# Mutations of a nanobody against an integron gene cassette protein

The surface covered by this nanobody comprised a helix rich in acidic residues, a neighbouring strand and nearby loops. The target was an integron gene cassette protein from Alphaproteobacteria.

Target sequence: MADYYTHFSCLLDVGAPEIAARAVDLYLHLQDEDQESAEPQWHGFDVSRINEPGRSLLWIHSEDSGDVENVVAFVLRCAEEFDLTGLWGFTYSHSCSRPRIDAFGGGAQVLDLGARKSIGWMDAAHWLQAALQGIDPDE

Starting nanobody sequence: QVQLVESGGALVQPGGSLRLSCAASGFTSPYYRLRWYRQAPGKEREWVAGMFIPSGRTSYEDSVKGRFTISRDDARNTVYLQMNSLKPEDTAVYYCNVLAQYHYWGQGTQVTVSS

Predicted starting complex, target first:
């Protein structure tokens, strides 16, 4: 039996240590809302603070396996809640416990926090598929 | 001061059982997730089981599903890992991890499964 994984580990600067504490509280609140939801959304990632004095960084990472879209949703929710701005992004990987065909890859996401939206992404498998078909993969 | 204390690690024969404990103290803010990890010699630490504290919902790594059970004693602020049908490949140092504002780790308890 094979297990499939999506992994990531990234940092989000929320601007102040008290905002970082509030962001973890927001994450916990969203987790509580999922308890009553038929369509839970706030899973597939952990959120905590970097344990250094005066830091405003959130550590966002997968645990066993992760969900990239849910991280994007959470970061955009933080941008709205705490009025974050600037560009932010992260990379992720896909892998498998066995050497399964097409199970290995990864990608990246880029967000405009001020505009509250994702503005770009790439995926290694999608890139490779386009290139092998003679299509410009950067389009 | 936050403390996590694991206990219950021992030498046991294959097919045997053990119950690990993780006692949590010193938290001034709520924590929402407790997990067990294990690390065998020369290997990376791996996730084994977890509990979302508010609801008690549990989850398990596939190789331990059906053999290990995580539970909680709210009165003692202690979480347990009942380990049944132990195999030599379960030999590892077992760590308790608590997720709150930060990740917190215990010092580990050694489980050895050997004939």
């Amino acid at each position: 039996m094979a297990d499939y994984y999506t992994h990531f580990s990234c940092l989000l600067d929320v601007g102040a240590p008290e905002i970082a504490a509030r962001a973890v509280d927001l994450y916990l609140h969203l987790q509580d809302e999922d308890q009553e939801s038929a369509e839970p959304q706030w899973h597939g990632f952990d959120v905590s603070r970097i344990n250094e004095p005066g830091r405003s960084l959130l550590w966002i990472h997968s645990e066993d396996s992760g969900d990239v879209e849910n991280v994007v949703a959470f970061v955009l929710r933080c941008a709205e809640e705490f009025d974050l701005t600037g560009l932010w992004g992260f990379t992720y990987s896909h892998s498998c416990s066995r050497p399964r065909i097409d199970a290995f890859g990864g990608g990246a996401q880029v967000l405009d926090l001020g505009a509250r939206k994702s503005i770009g992404w790439m995926d290694a498998a999608h890139w490779l598929q386009a290139a092998l078909q003679g299509i410009d993969p950067d389009e | 001061q936050v403390q996590l204390v694991e206990s219950g690690g021992a030498l046991v024969q294959p097919g045997g059982s053990l119950r690990l404990s993780c006692a949590a103290s010193g938290f001034t803010s709520p924590y929402y997730r407790l997990r067990w990890y294990r690390q065998a010699p020369g290997k990376e630490r791996e996730w084994v089981a977890g509990m979302f504290i508010p609801s008690g919902r549990t989850s398990y790594e596939d190789s331990v599903k059906g053999r290990f059970t995580i539970s909680r004693d709210d009165a003692r602020n202690t979480v347990y890992l009942q380990m049944n049908s132990l195999k030599p490949e379960d030999t590892a140092v077992y760590y308790c991890n608590v997720l709150a504002q930060y990740h917190y780790w215990g010092q580990g308890t050694q489980v050895t499964v050997s004939s």

All structures and binding outcomes were computed, and none was tested by experiment. Each design was made from, and compared with, the best one so far, called the baseline. Residues are numbered sequentially along each chain, not by an antibody scheme.

## R35E

Binder Arg35 in CDR1 was changed to glutamate, reversing its charge. Its contacts were unknown, because the starting nanobody could not be placed reliably on the target. R35E was predicted to make the nanobody bind worse. The variant's placement was also uncertain, so no contact explained the result.

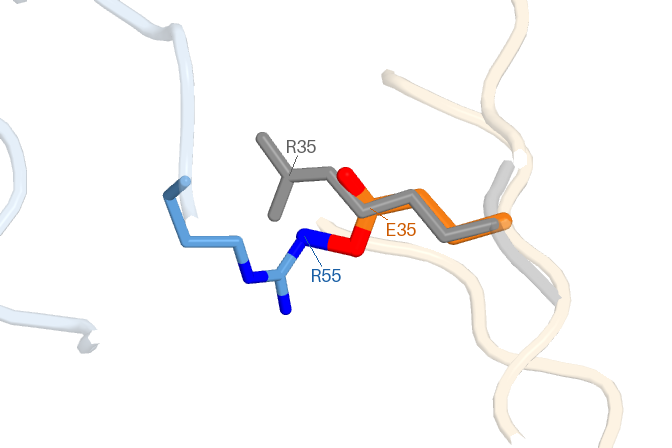
R35E near target Arg55, with the old binder laid onto the new pose, the old side chain in gray, the new one in orange and the target residue in blue. In every panel, a dashed line is a polar contact in that particular model; the text follows the consensus of the predictions, so the two can differ.

## P30R

Binder Pro30 in CDR1, likewise without assignable contacts, became arginine. With P30R, the predicted hold on the target tightened greatly, and this design became the baseline. The nanobody now adopted a defined pose, yet Arg30 made no lasting contact with the target. The effect may have been indirect, through loop shape or added positive charge near an acidic surface.

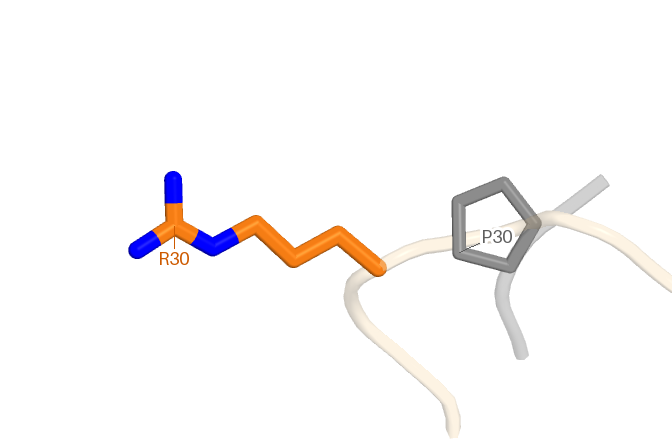
P30R, with the old binder laid onto the new pose and no target residue near enough to draw.

## Y102H

Binder Tyr102 in CDR3, which lay against target Arg49, Ile50 and Asn51, became histidine. The variant's computed affinity was lower than the baseline's. His102 hydrogen-bonded to the Arg49 backbone and still touched Asn51, but no longer reached Ile50. Among other shifts, binder Arg33 and Arg35 lost their salt bridges to target Asp46. The smaller ring probably covered its patch less well.

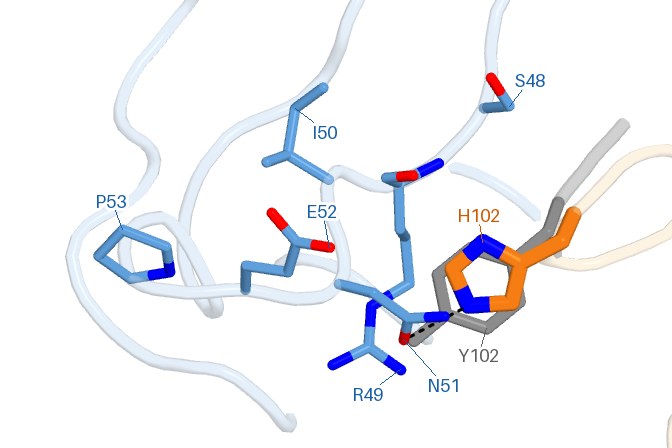
Y102H beside target residues Ser48 to Pro53.

## Q101W/Y102T

Binder Gln101 became tryptophan and Tyr102 became threonine. Next to the tyrosine's patch, Gln101 had touched target Ala21, Val24 and Arg49, with hydrogen bonds to Asp25 and the Ala21 backbone, while its main chain paired with that of Arg49. Together the mutations were predicted to make binding much worse. No reliable pose remained. Crowding at 101 or lost aromatic packing at 102 could have been responsible.

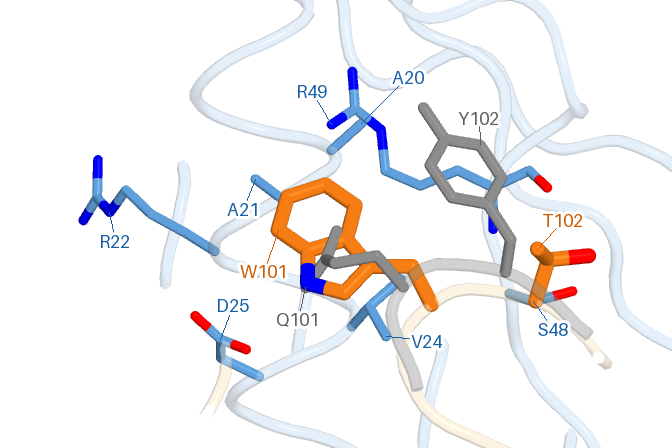
Q101W/Y102T laid onto the earlier pose, near target Ala21, Val24, Asp25 and Arg49.

## S55L

Binder Ser55 in CDR2, hydrogen-bonded to target Asp32 through both side chain and backbone, became leucine. With S55L, the modelled hold loosened sharply. Leu55 rested against target Asp32 and Glu36 without either bond. A nonpolar group beside carboxylates was probably a poor substitute for a small hydrogen-bond donor.

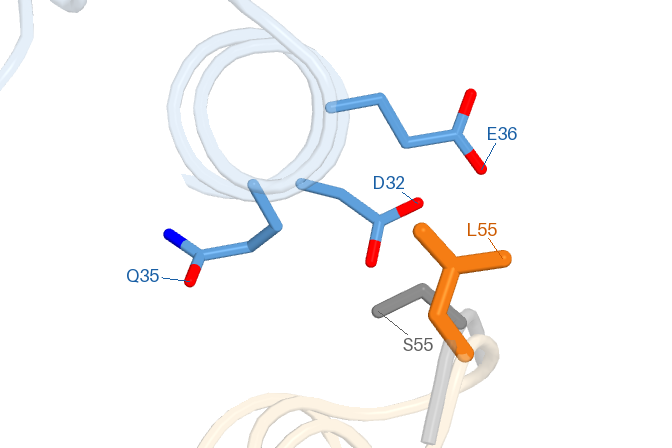
S55L with target Asp32, Gln35 and Glu36.

## Q101N

Binder Gln101, which linked the target's helix at Ala21 and Asp25 to its strand at Arg49, was shortened to asparagine. Predicted affinity fell far below the baseline's. The variant could not be positioned with confidence. Asparagine keeps the amide but lacks one methylene, so reach seemed to matter here.

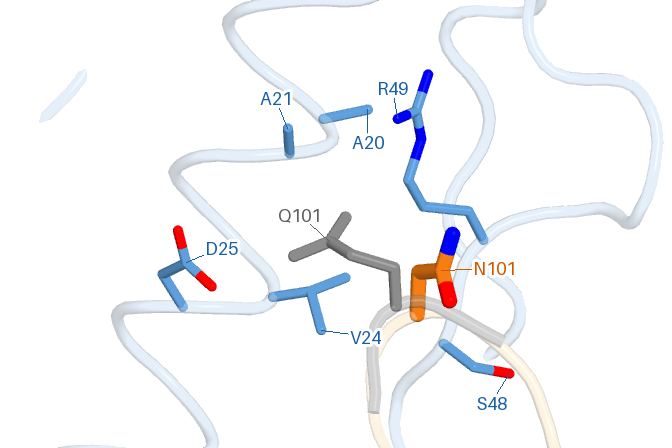
Q101N laid onto the earlier pose, among target Ala21, Val24, Asp25 and Arg49.

## Y102S

Serine replaced binder Tyr102, whose ring covered target Arg49 to Asn51. Y102S was predicted to make the nanobody bind far worse. No dependable pose emerged. Together with the milder loss for histidine, this suggested that the position needed a large ring, for which a hydroxyl alone could not substitute.

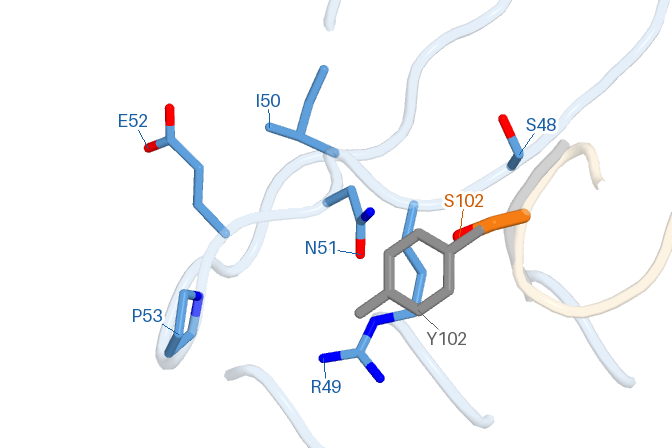
Y102S with target residues Ser48 to Pro53.

## L99R

Binder Leu99 in CDR3, which leaned on target Asp46, became arginine. With L99R, the computed hold on the target loosened. Arg99 touched target Leu28, hydrogen-bonded to the Val47 backbone and formed a salt bridge with Asp46, while binder Arg33 and Arg35 lost theirs. The new arginine may have competed for an acid that already had partners.

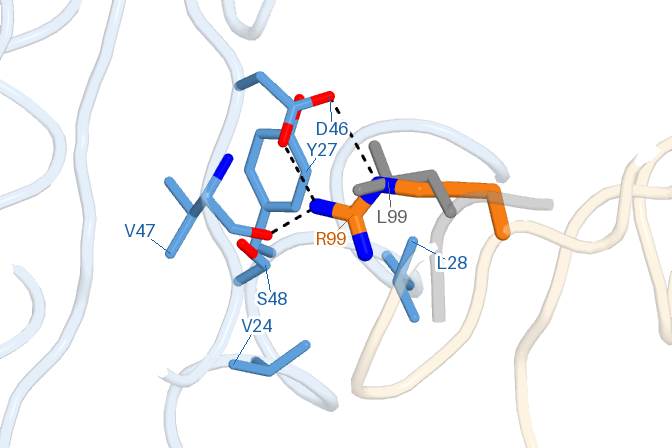
L99R near target Tyr27, Leu28, Asp46 and Val47.

## L99H

The same binder Leu99, beside target Asp46, became histidine. The variant's expected affinity was higher, and L99H joined P30R in the baseline. His99 lay against target Tyr27 and Leu28 and hydrogen-bonded to the Val47 backbone. Binder Arg35 lost its salt bridge to Asp46, but Arg33 kept its own. A compact polar ring probably connected helix and strand without arginine's length and full charge.

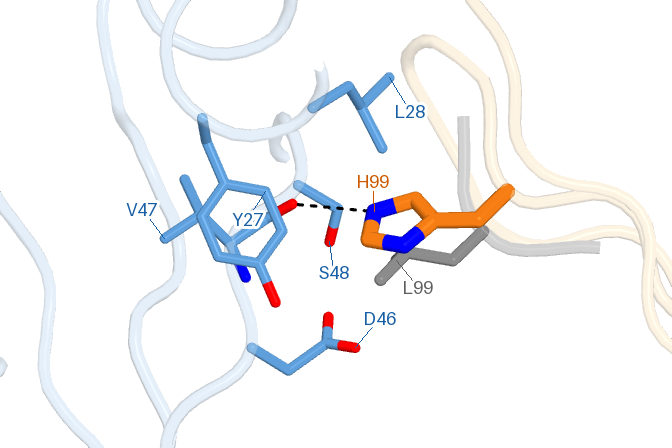
L99H near target Tyr27, Leu28, Asp46 and Val47.

## F52I

Binder Phe52 in CDR2, seated on target Gln31, Asp32 and Gln35, became isoleucine. F52I made predicted binding worse. Ile52 retained Asp32 and Gln35 but lost Gln31, and neighbouring contacts rearranged. A branched side chain probably covered this face of the helix less fully than a flat ring.

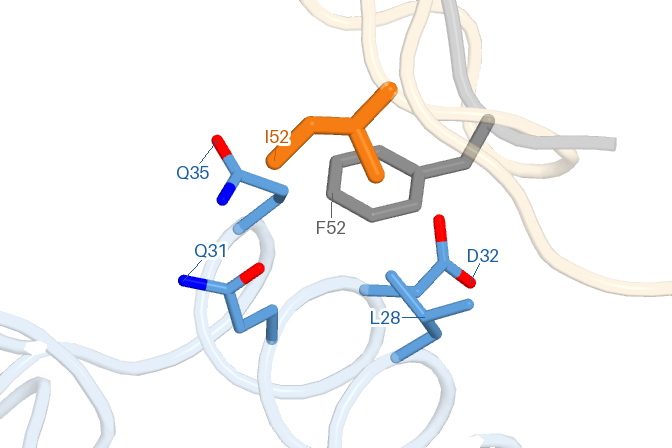
F52I with target Leu28, Gln31, Asp32 and Gln35.

## S59T

Binder Ser59 in CDR2, which only grazed target Gln35, became threonine. With S59T, the modelled hold was essentially unchanged, and serine was retained. Thr59 made fuller contact with Gln35, but an extra methyl group at the rim of the interface apparently added little.

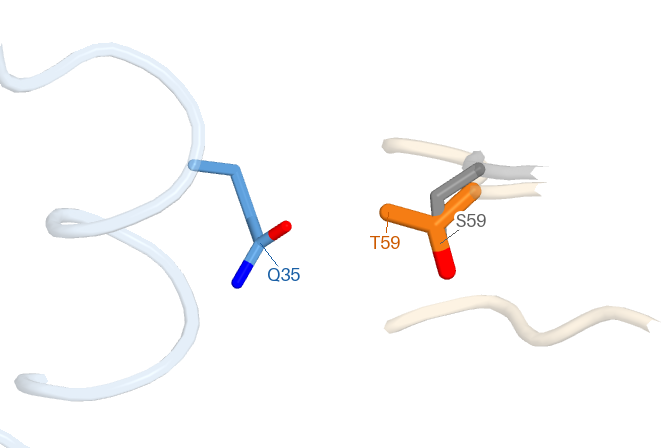
S59T beside target Gln35.

## H99L/A100G

Binder His99 reverted to leucine and Ala100 became glycine. His99 had engaged target Tyr27, Leu28 and the Val47 backbone, whereas Ala100 only brushed Val24 and Leu28. Computed affinity was lower than the baseline's. Leu99 touched target Tyr27 and Asp46 without the Val47 hydrogen bond, and Gly100 made only glancing contacts. The loss agreed with the earlier preference for histidine, although a more flexible loop may also have contributed.

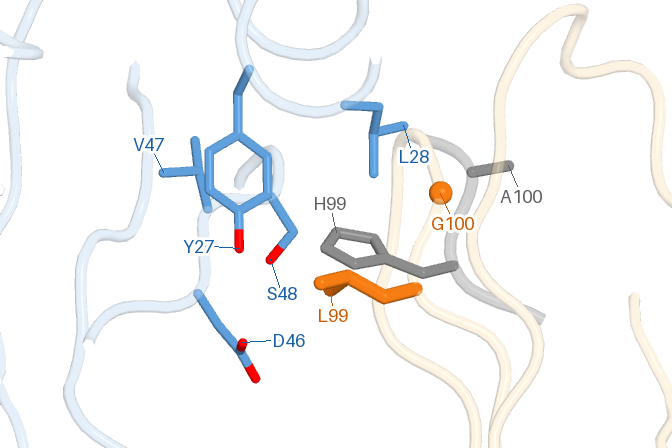
H99L/A100G with target Tyr27, Leu28 and Asp46 to Ser48.

## R57Q

Binder Arg57 in CDR2, which formed salt bridges with target Asp32 and Glu36 and bonded to the Asp32 backbone, became glutamine. R57Q was predicted to make little difference to binding and was not carried forward. Gln57 lay against target Gln35, while binder Pro54 and Ser55 gained contacts with Asp32. These may have compensated, or the salt bridges may have been worth little, as is common near solvent.

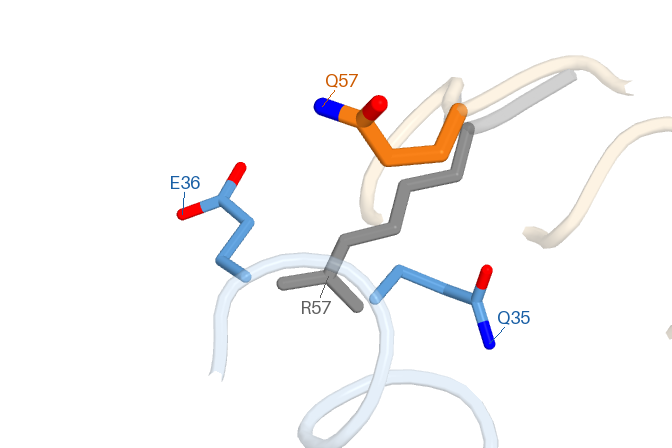
R57Q near target Gln35 and Glu36, with the old binder laid onto the new pose.

## Y31V

Binder Tyr31 in CDR1, resting on target Asp25 and Leu28, became valine. With Y31V, the predicted hold stayed about the same, and the baseline was kept. Val31 touched only Leu28, and binder Arg33 lost its bonds to target Gln31 and Asp46. Neither the aromatic ring nor those bonds appeared indispensable in this setting.

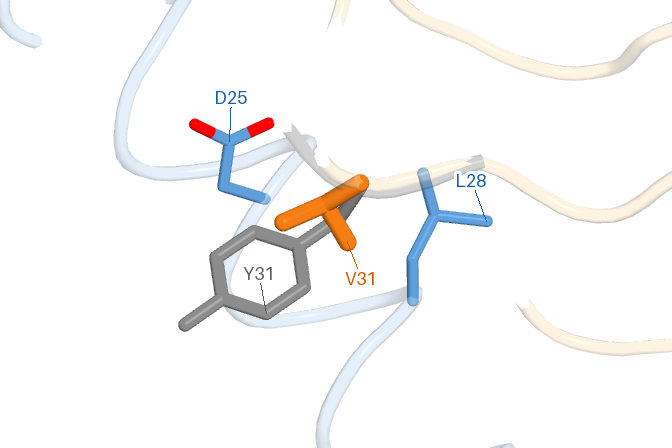
Y31V with target Asp25 and Leu28.

## R30P/Y31R

Binder Arg30, which had no stable target contact, reverted to proline, and Tyr31, on target Asp25 and Leu28, became arginine. Predicted affinity was higher, and both mutations entered the baseline. Pro30 also lacked a stable contact, whereas Arg31 ran along target Asp25, Leu28 and His29 and formed a salt bridge with Asp25. Binder Gln101 lost its hydrogen bond to that acid. Shifting the positive charge to where it had a partner plausibly helped, although neither mutation was tested alone on this baseline.

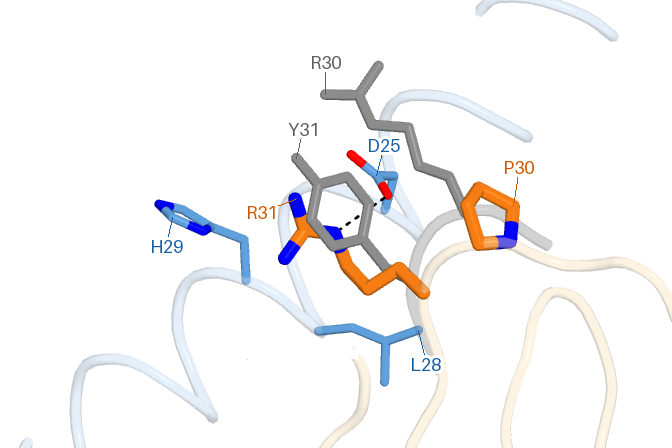
R30P/Y31R with target Asp25, Leu28 and His29.

## F52S

Serine replaced binder Phe52, which covered target Gln31, Asp32 and Gln35. F52S was predicted to make the nanobody bind worse. Ser52 touched Asp32 and hydrogen-bonded to Gln35 but, like isoleucine, missed Gln31. The new bond apparently did not repay the lost aromatic surface.

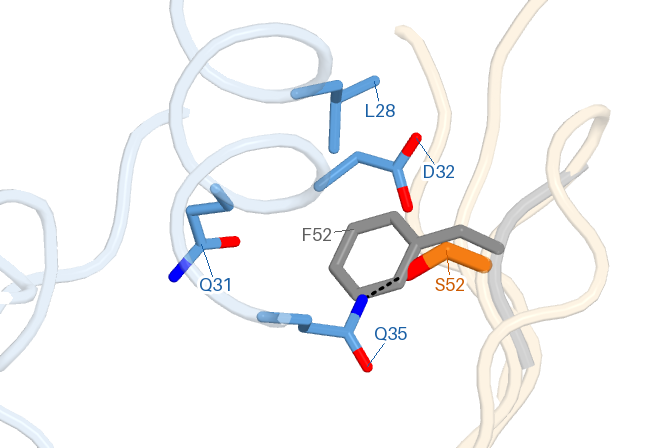
F52S with target Leu28, Gln31, Asp32 and Gln35.

## R33P

Binder Arg33 in CDR1, hydrogen-bonded to target Gln31 and salt-bridged to Asp46, became proline. With R33P, the modelled hold loosened greatly. The complex no longer had a trustworthy pose. Because Y31V had lost the same bonds at little cost, proline may also have distorted the binder's backbone.

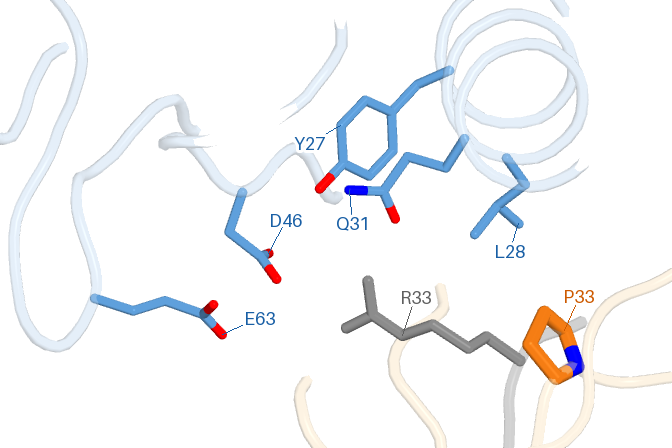
R33P laid onto the earlier pose, near target Tyr27, Leu28, Gln31, Asp46 and Glu63.

## The resulting nanobody and the target's preferences

The best design overall came from the R30P/Y31R step and was predicted to bind far better than the start, with a confidently modelled interface. Because position 30 had returned to proline, it differed from the start only by Y31R/L99H.

Final sequence: QVQLVESGGALVQPGGSLRLSCAASGFTSPRYRLRWYRQAPGKEREWVAGMFIPSGRTSYEDSVKGRFTISRDDARNTVYLQMNSLKPEDTAVYYCNVHAQYHYWGQGTQVTVSS

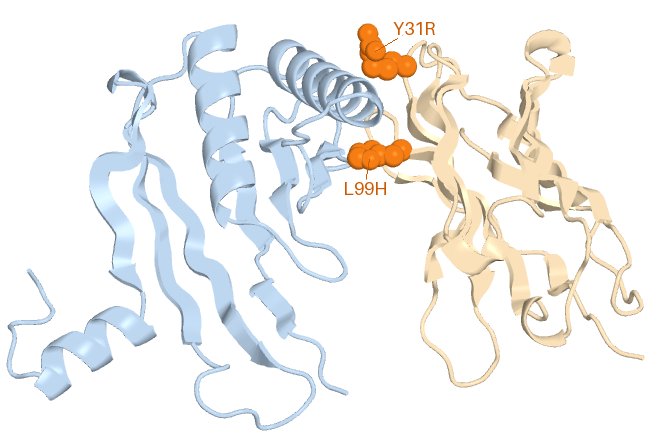
The whole final complex, with the target in pale blue, the binder in pale orange and the Y31R/L99H side chains as orange spheres.

In the binder's CDR3, the predictions favored histidine at 99 to join target Tyr27 and Leu28 to the Val47 backbone, the full reach of glutamine at 101 between Ala21 and Arg49, and a large aromatic ring at 102 over Arg49 to Asn51. Along the target's helix, they favored phenylalanine at binder position 52 and a small hydrogen-bond donor at 55 facing target Asp32. In CDR1, they favored Arg31, alongside Pro30, opposite target Asp25, and retaining Arg33 and Arg35, which in the final model paired with target Asp46 and Glu63, respectively. Binder positions 57 and 59 tolerated the substitutions tried.

The predictions disfavored smaller side chains at binder positions 52, 101 and 102, leucine at 55, proline at 33, an acid at 35 and arginine at 99. A new salt bridge or hydrogen bond did not by itself improve predicted binding; side chains apparently also had to fit the surface and suit their neighbours.